The target is 7,8-dihydroneopterin aldolase from Gammaproteobacteria, an enzyme of folate synthesis.

Target sequence: MLDIVSVKGLKVSTTIGILDWEKEILQPLVIDLDMYHSCQEAAVTGNIYDALDYAAVSESVRTLLQGSAWGLIETVAEDVAKHIMERFNVRGMTICVKKPTAVAEAEYVSVTITRGVVSA

The binder is a nanobody, numbered sequentially along its chain rather than by an antibody scheme.

Starting sequence: QVQLQESGGGLVQAGDSLRLSCAASGRTFSIRNMGWFRQAPGKEREFVAGIFWRWGFTHYADFVKGRFTISRDNVKNTVYLQMNSLKPEDTAVYYCAAARRNSPNFREEDFDYWGQGTQVTVSS

In silico complex, binder last:
Amino acid sequence: MLDIVSVKGLKVSTTIGILDWEKEILQPLVIDLDMYHSCQEAAVTGNIYDALDYAAVSESVRTLLQGSAWGLIETVAEDVAKHIMERFNVRGMTICVKKPTAVAEAEYVSVTITRGVVSA
Amino acid sequence: QVQLQESGGGLVQAGDSLRLSCAASGRTFSIRNMGWFRQAPGKEREFVAGIFWRWGFTHYADFVKGRFTISRDNVKNTVYLQMNSLKPEDTAVYYCAAARRNSPNFREEDFDYWGQGTQVTVSS
């Protein structure tokens, strides 16, 4: 059974969108992460090396997103999920990428994906 | 319906600081963006600074980057513009504006509600 370590509401400004004018500006993205991880070892041992370092995950995601210009939020979701799973040895996760500016009248448009090993 | 009330304008010397406030009232839950625009005599109104209300992301015109800071108080439904290192070129009527939509580049035509403006005069 896997527990969930979550980071909710991670805010990043980056270049996002396929339209020419979008390539010239920074726009907000809001990211929610649910990372499937066993918390039992760290809770029992007290060893930080057994815990998922959510601060490092968050900083790594910011760096990834700010290091490139992005087109689709679908691509952002896929690349961030792959990045986290590979770099932090996360076996499965769900990510939600929200773009508040995507549809003027909507509060946001979002893409949610789940990748890797989850409880089914 | 949203009403906007600016305050904090006045006459200052070059190099001084000034803080503008804009209180929103009415159906404030519908606000998505707020921002500051300015209009100098004989010029078109121009964007100064903006904020995404729910998320707090900020955006600035190139000419004010580093000198002005926009912020908000969600409890008071108030947006602020801290203006530092003021120059005579900053002399203008400053307008608070609110939009019911998330405008990615804070275009003037995307704003639905406007204050009456507050005069800022910066003397040499």
């Amino acid at each position: 059974m896997l527990d969930i370590v979550s980071v909710k509401g991670l805010k990043v400004s980056t270049t996002i969108g396929i339209l020419d004018w979008e390539k010239e500006i920074l726009q907000p993205l809001v990211i929610d992460l649910d990372m499937y991880h066993s918390c039992q070892e760290a809770a029992v041992t007290g060893n930080i090396y057994d815990a998922l370092d959510y601060a490092a995950v968050s900083e790594s995601v910011r760096t990834l997103l700010q290091g490139s210009a992005w087109g689709l939020i679908e691509t952002v979701a896929e690349d961030v999920a792959k990045h986290i799973m590979e770099r932090f040895n996360v076996r499965g996760m769900t990510i939600c990428v929200k773009k508040p500016t995507a549809v003027a009248e909507a509060e946001y448009v979002s893409v949610t994906i789940t990748r890797g090993v989850v409880s089914a | 319906q949203v009403q906007l009330q600016e305050s904090g304008g006045g006459l200052v010397q070059a190099g001084d600081s000034l803080r503008l406030s804009c209180a929103a009232s009415g159906r404030t839950f519908s606000i998505r963006n707020m921002g500051w625009f300015r209009q100098a005599p004989g010029k078109e109104r121009e964007f100064v600074a903006g904020i995404f209300w729910r998320w707090g992301f900020t955006h600035y015109a190139d000419f004010v980057k580093g000198r002005f800071t926009i912020s908000r108080d969600n409890v008071k439904n108030t947006v602020y513009l801290q203006m530092n290192s003021l120059k005579p070129e900053d002399t203008a009527v400053y307008y608070c504006a609110a939009a019911r939509r998330n405008s990615p580049n804070f275009r003037e035509e995307d704003f639905d509600y406007w204050g009456q403006g507050t005069q800022v005069t910066v003397s040499s």

The site on the target spans strand residues Lys11 to Ser13 and Gln27 to Val30, helical Trp21, and loop residues Ile25, Pro100, Thr101 and Ala104 to Tyr108. All structures and binding effects here are computed predictions, with no experimental measurement involved. Each mutant is made from, and compared with, the best design so far, called the parent sequence.

## Mutant 1

Is complex formation with the target favoured or disfavoured by P104A+D110N?

Prediction: Disfavoured. In the binder's CDR3, Ala104 touches target Trp21, Gln27 and Thr101, just as proline does, and position 110 has no lasting contact in either form. The contacts do not explain the decline, and the starting sequence remains the parent.

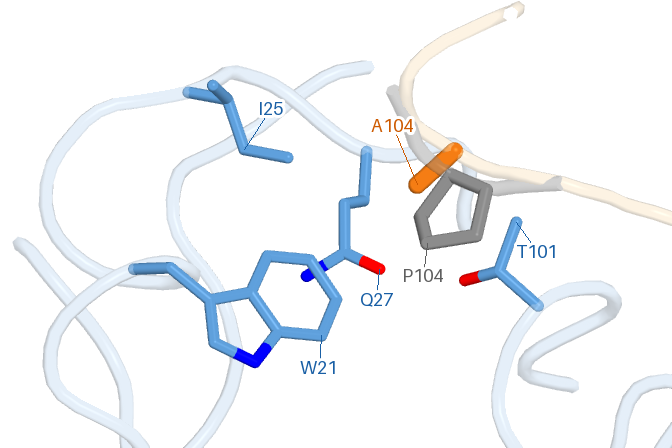
P104A beside target Trp21, Ile25, Gln27 and Thr101, with the old side chain gray, the new one orange and target residues blue. These views use one predicted model apiece and draw its polar contacts as dashes; the discussion ignores those that don't recur across predictions.

## Mutant 2

What is the binding outcome of R32K+D110N?

Prediction: No meaningful shift. Arg32 in CDR1 only grazes target Glu107, whereas lysine forms a salt bridge with it. Binder Asn102 gains a hydrogen bond to the backbone of target Ala106, but binder Arg54 stops packing against Glu107, and Asn110 stays out of contact. Gains and losses may cancel, and neither change is kept.

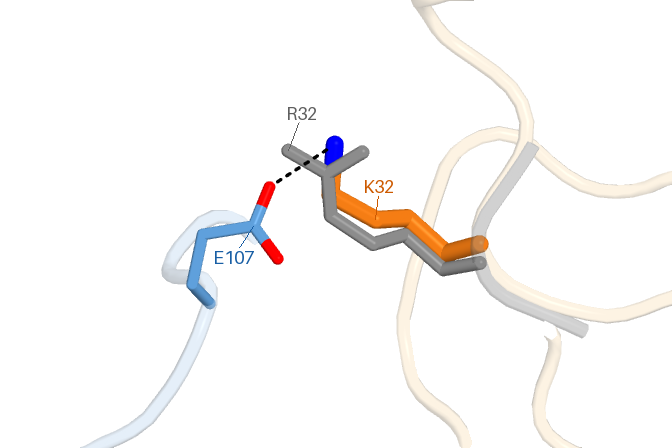
R32K with target Glu107.

## Mutant 3

If N102K were the only difference from the parent sequence, would binding remain the same?

Prediction: No, it would decrease sharply. Asn102 in CDR3 rests against target Pro100 and Thr101 and hydrogen-bonds to the backbone of Pro100 and Glu107. With lysine, no reliable binding arrangement emerges. A long, charged side chain probably cannot reproduce the short amide's fit against this loop, and asparagine stays.

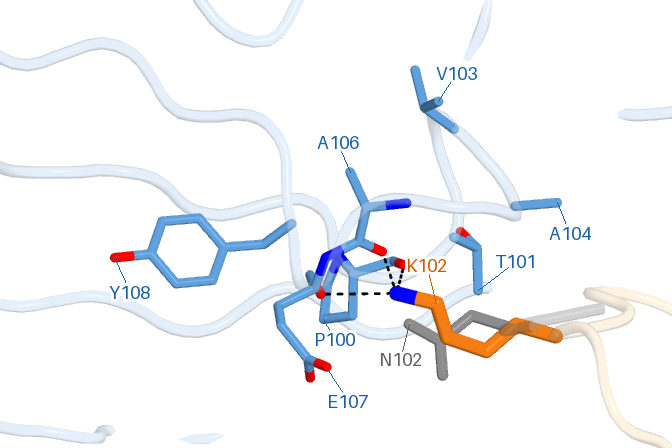
N102K beside the target loop that includes Pro100, Thr101, Ala106 and Glu107.

## Mutant 4

Does R32K+N105L make this binder stickier to the target?

Prediction: Yes, stickier. Asn105 in CDR3 only brushes target Ile25, while leucine lies against both Ile25 and Trp21, a natural match of hydrophobic surfaces. Lys32 packs against target Glu107 and forms a salt bridge with it, and binder Asn102 and Arg54 shift as in mutant 2. That mutant's neutral result points toward leucine as the useful change, though it is never tested alone. Both changes enter the parent sequence.

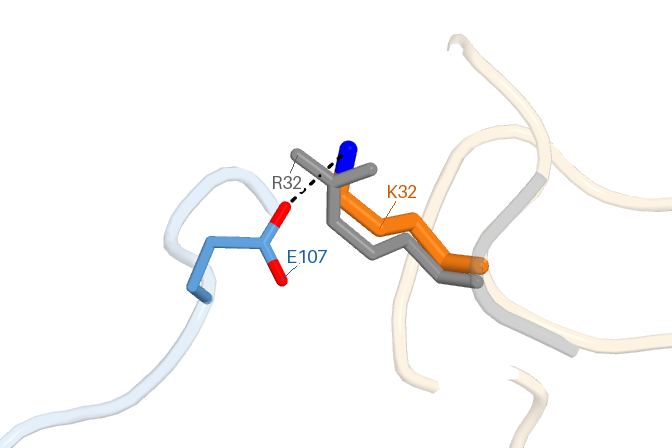
R32K with target Glu107.

## Mutant 5

Does P104H+L105F render the binder less effective at binding the target?

Prediction: Yes, far less effective. In the parent sequence, binder Pro104 and Leu105 together cover target Trp21 and Ile25, with proline also reaching Gln27 and Thr101. The mutant cannot be placed with confidence. Neighbouring aromatic rings may crowd this patch, but their effects cannot be separated, and both are dropped.

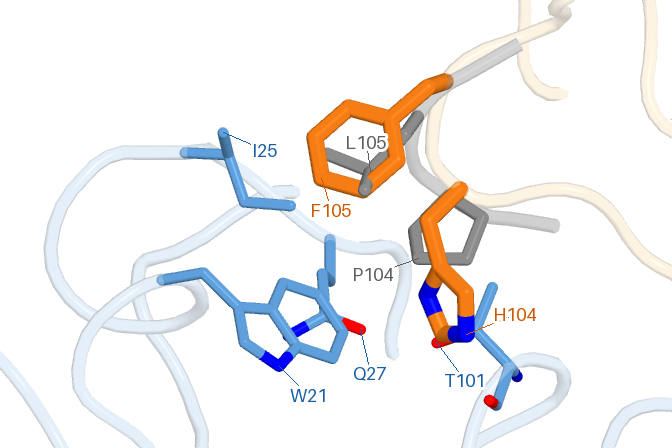
P104H+L105F with target Trp21, Ile25, Gln27 and Thr101.

## Mutant 6

How does N102Y look for binding?

Prediction: Poor; binding deteriorates greatly. Binder Asn102 now hydrogen-bonds to the backbone of target Pro100 and Ala106, and its own backbone pairs with that of target Ala104. Tyrosine yields no dependable complex and is not kept. Like lysine, it is larger than asparagine and lacks the amide, which suggests a snug polar niche.

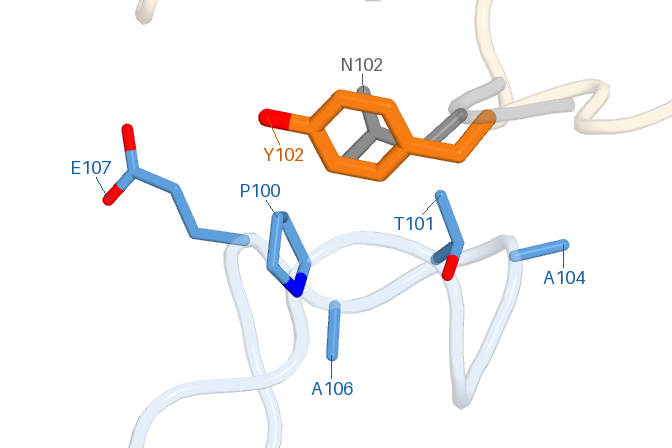
N102Y with target Pro100, Thr101, Ala104, Ala106 and Glu107.

## Mutant 7

Is complex formation favoured or disfavoured by K32D+F57I?

Prediction: Strongly disfavoured. Aspartate puts a negative charge where binder Lys32 pairs with target Glu107. Isoleucine removes the CDR2 ring that lies across target Lys11, Val12, Pro28 and Val30. Either could account for the lack of a credible complex, and the parent sequence stands.

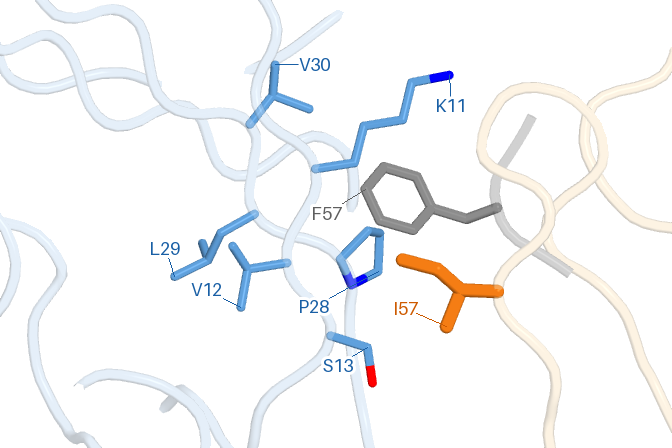
F57I near target Lys11, Val12, Pro28 and Val30.

## Mutant 8

What is the binding outcome of F57L?

Prediction: A large reduction. This time binder Phe57 is replaced alone, and again no convincing fit is found. Leucine is hydrophobic too, so the strand surface around target Pro28 and Val30 seems to need the breadth and flatness of the ring. Phenylalanine stays.

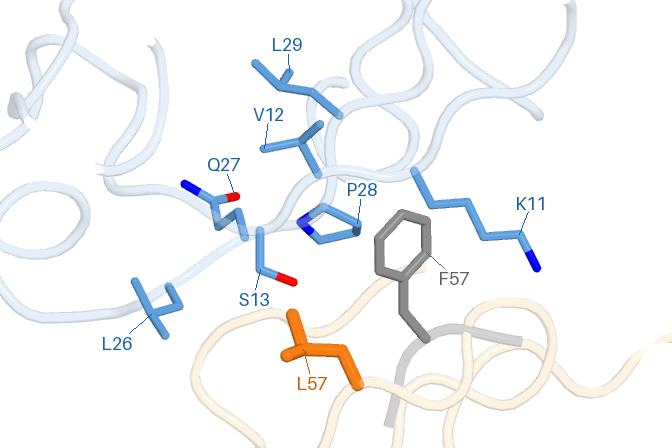
F57L near target Lys11, Val12, Gln27 and Pro28.

## Mutant 9

If P104A were the only difference from the parent sequence, would binding remain the same?

Prediction: No, it would increase. Binder Ala104 keeps proline's contacts with target Trp21, Gln27 and Thr101 but gives up Ile25. Binder Lys32 loses its packing against target Glu107 while keeping the salt bridge. These losses do not explain a gain; perhaps alanine lets CDR3 settle better around Leu105.

The change is carried forward. Mutant 1 also contains it, but with D110N and without Lys32 or Leu105, so its effect may depend on the surrounding sequence.

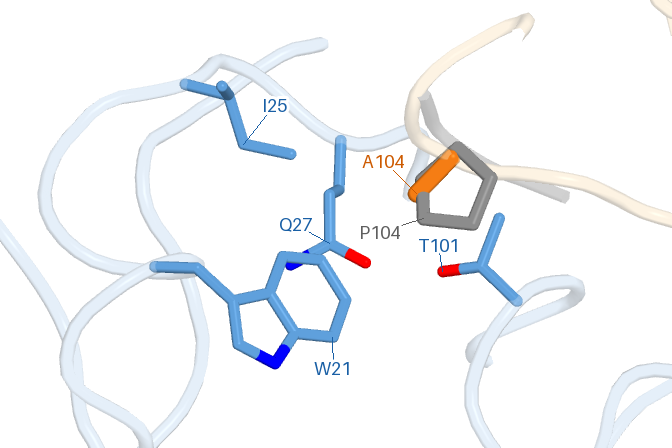
P104A with target Trp21, Ile25, Gln27 and Thr101.

## Mutant 10

Does F57L make the updated parent sequence stickier to the target?

Prediction: No, much less sticky. Binder Phe57 here covers target Lys11, Pro28 and Val30, and leucine again leaves the complex unresolved. The adjustment in CDR3 apparently does not relieve the need for this ring, which is retained.

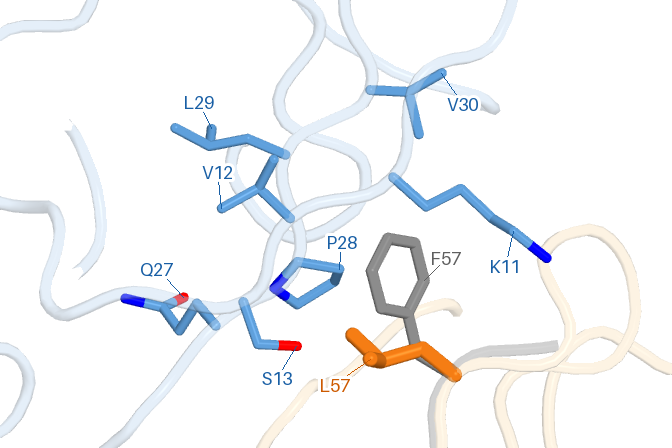
F57L laid onto the earlier design's pose, near target Lys11, Pro28 and Val30.

## Mutant 11

Does R54Q+L105F render the binder less effective at binding the target?

Prediction: Yes, much less effective. Arg54 in CDR2 forms a salt bridge with target Glu107, which neutral glutamine scarcely reaches. Binder Phe105 keeps leucine's contact with target Trp21 but loses Ile25. Both an ionic and a hydrophobic contact disappear, so either change may contribute, and neither is adopted.

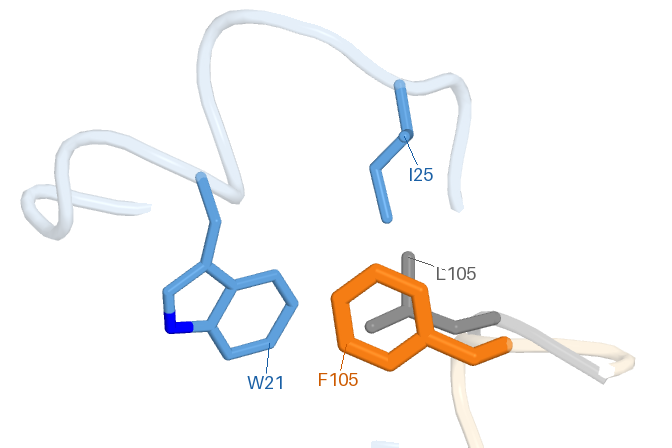
L105F with target Trp21 and Ile25.

## Mutant 12

How does R101K+A104L look for binding?

Prediction: Poor; binding falls steeply. Arg101 in CDR3 lies against target Ala104 and forms a salt bridge with Glu105. Lysine keeps the charge but has less reach, while leucine adds bulk where the binder's own Ala104 meets target Trp21, Gln27 and Thr101. No trustworthy arrangement results, so the cause is unclear, and both changes are set aside.

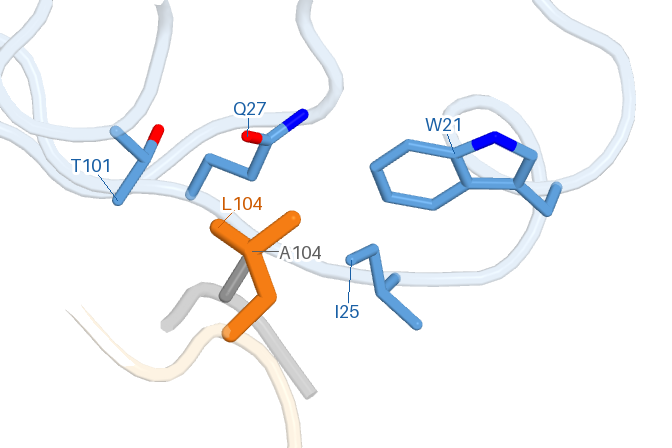
A104L with target Trp21, Ile25, Gln27 and Thr101.

## Mutant 13

Is complex formation favoured or disfavoured by R54H?

Prediction: Disfavoured. Binder Arg54's salt bridge with target Glu107 gives way to a glancing touch. Histidine is shorter and mostly uncharged at neutral pH. Together with the glutamine in mutant 11, this suggests that the position needs a long, positive side chain, and arginine stays.

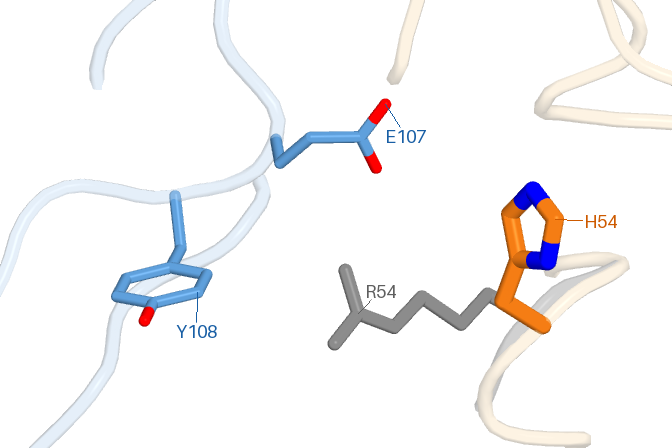
R54H with target Glu107 and Tyr108.

## Mutant 14

What is the binding outcome of K32H+F57Q?

Prediction: A large reduction. Histidine is a weak substitute for binder Lys32 opposite target Glu107, and polar glutamine replaces the ring over target Lys11, Pro28 and Val30. The binder finds no well-defined position. Losing Phe57 could be enough by itself, so this says little about histidine. The parent sequence is unchanged.

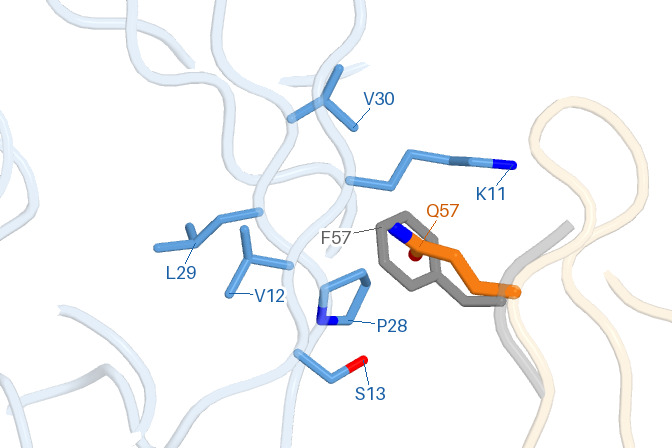
F57Q laid onto the earlier design's pose, near target Lys11, Pro28 and Val30.

## Mutant 15

If M34A+R100P were the only difference from the parent sequence, would binding remain the same?

Prediction: No, it would increase. Neither binder position, 34 in CDR1 or 100 in CDR3, has sustained contact with the target before or after. Binder Asn102 even loses its hydrogen bond to the backbone of target Pro100, so the contacts offer no explanation. Proline might stiffen CDR3, or alanine might alter the packing beneath the loops. Both changes are carried forward, with neither credited separately.

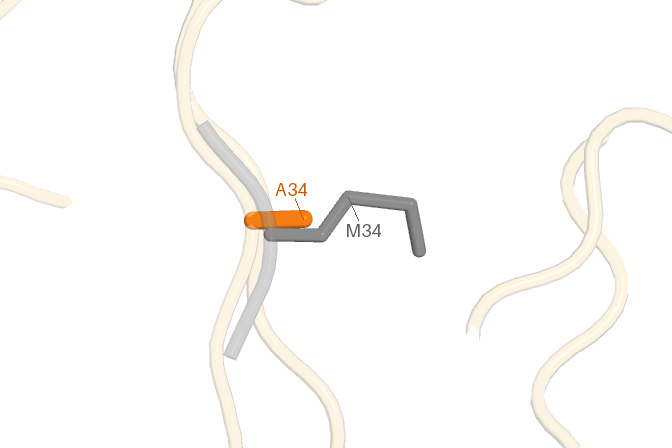
M34A, with no target residue close enough to be drawn.

## Mutant 16

Does K32R+F57L make this binder stickier to the target?

Prediction: No, far less sticky. Arginine preserves the charge of binder Lys32 opposite target Glu107, but leucine again removes the ring from target Lys11, Val12, Pro28 and Val30. The modelled complex is unreliable, as with F57L alone, so the effect of arginine cannot be judged. Neither change is kept.

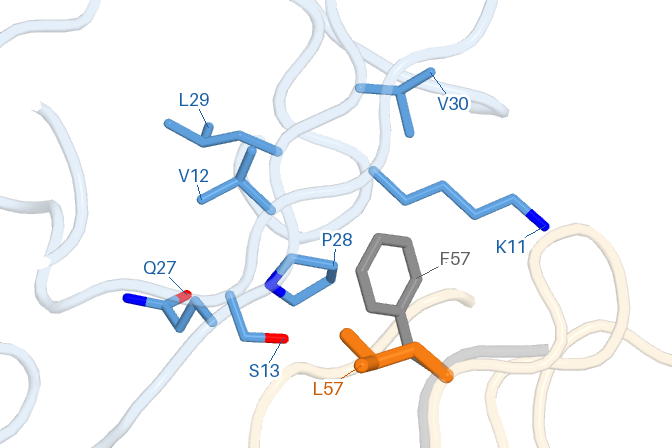
F57L laid onto the earlier design's pose, near target Lys11, Val12, Pro28 and Val30.

## Mutant 17

Does R54H+N102L render the binder less effective at binding the target?

Prediction: Yes, far less effective. Histidine replaces binder Arg54, a salt-bridge partner of target Glu107. Leucine is close in size to binder Asn102 but has no side-chain group to hydrogen-bond to the target backbone at Ala106 and Glu107. No clear binding mode remains. The drop exceeds that of R54H alone in an earlier parent sequence, suggesting that leucine adds to it, and both changes are discarded.

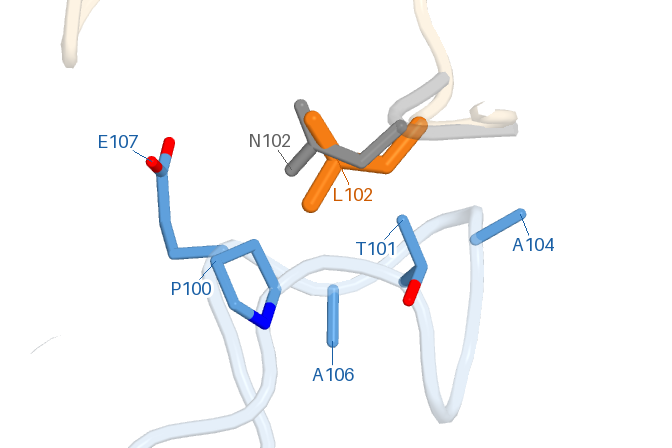
N102L laid onto the earlier design's pose, near target Pro100, Ala104, Ala106 and Glu107.

## The resulting design

The best design overall is mutant 15, which differs from the start by R32K+M34A+R100P+P104A+N105L. It is predicted to bind far better than the starting sequence, with moderate confidence in the modelled interface.

Final sequence: QVQLQESGGGLVQAGDSLRLSCAASGRTFSIKNAGWFRQAPGKEREFVAGIFWRWGFTHYADFVKGRFTISRDNVKNTVYLQMNSLKPEDTAVYYCAAAPRNSALFREEDFDYWGQGTQVTVSS

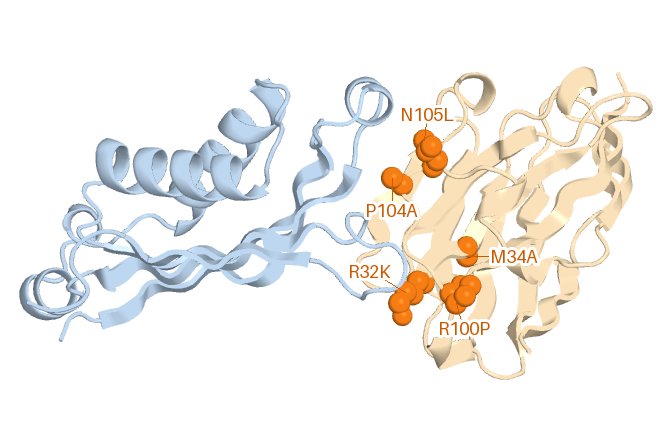
The whole final complex, with the target pale blue, the binder pale orange and the side chains that differ from the start as orange spheres.

## What does this target want from a binder?

On the target's strands, the predictions favour broad aromatic side chains. Binder Phe57 covers Lys11, Val12, Pro28 and Val30, and even leucine is a poor replacement. Binder Phe52 and Trp55, which are never varied, extend this surface toward target Thr101 and Tyr108.

At the target loop from Pro100 to Glu107, they favour the compact amide of binder Asn102, with positive side chains nearby: Arg54 and Lys32 pair with target Glu107, and Arg101 lies against Glu105. The evidence is firmest for Asn102 and Arg54, which are each changed alone.

Beside target Trp21 and Ile25, they favour a small alanine at binder position 104 followed by an aliphatic leucine at 105. Binder Ala34 and Pro100 help as a pair, apparently indirectly.

The predictions argue against removing the ring at binder position 57, putting large or nonpolar residues at 102, and losing the charge at 54. Extra bulk at 104 or 105 also looks unwise, although it is only tried alongside other changes.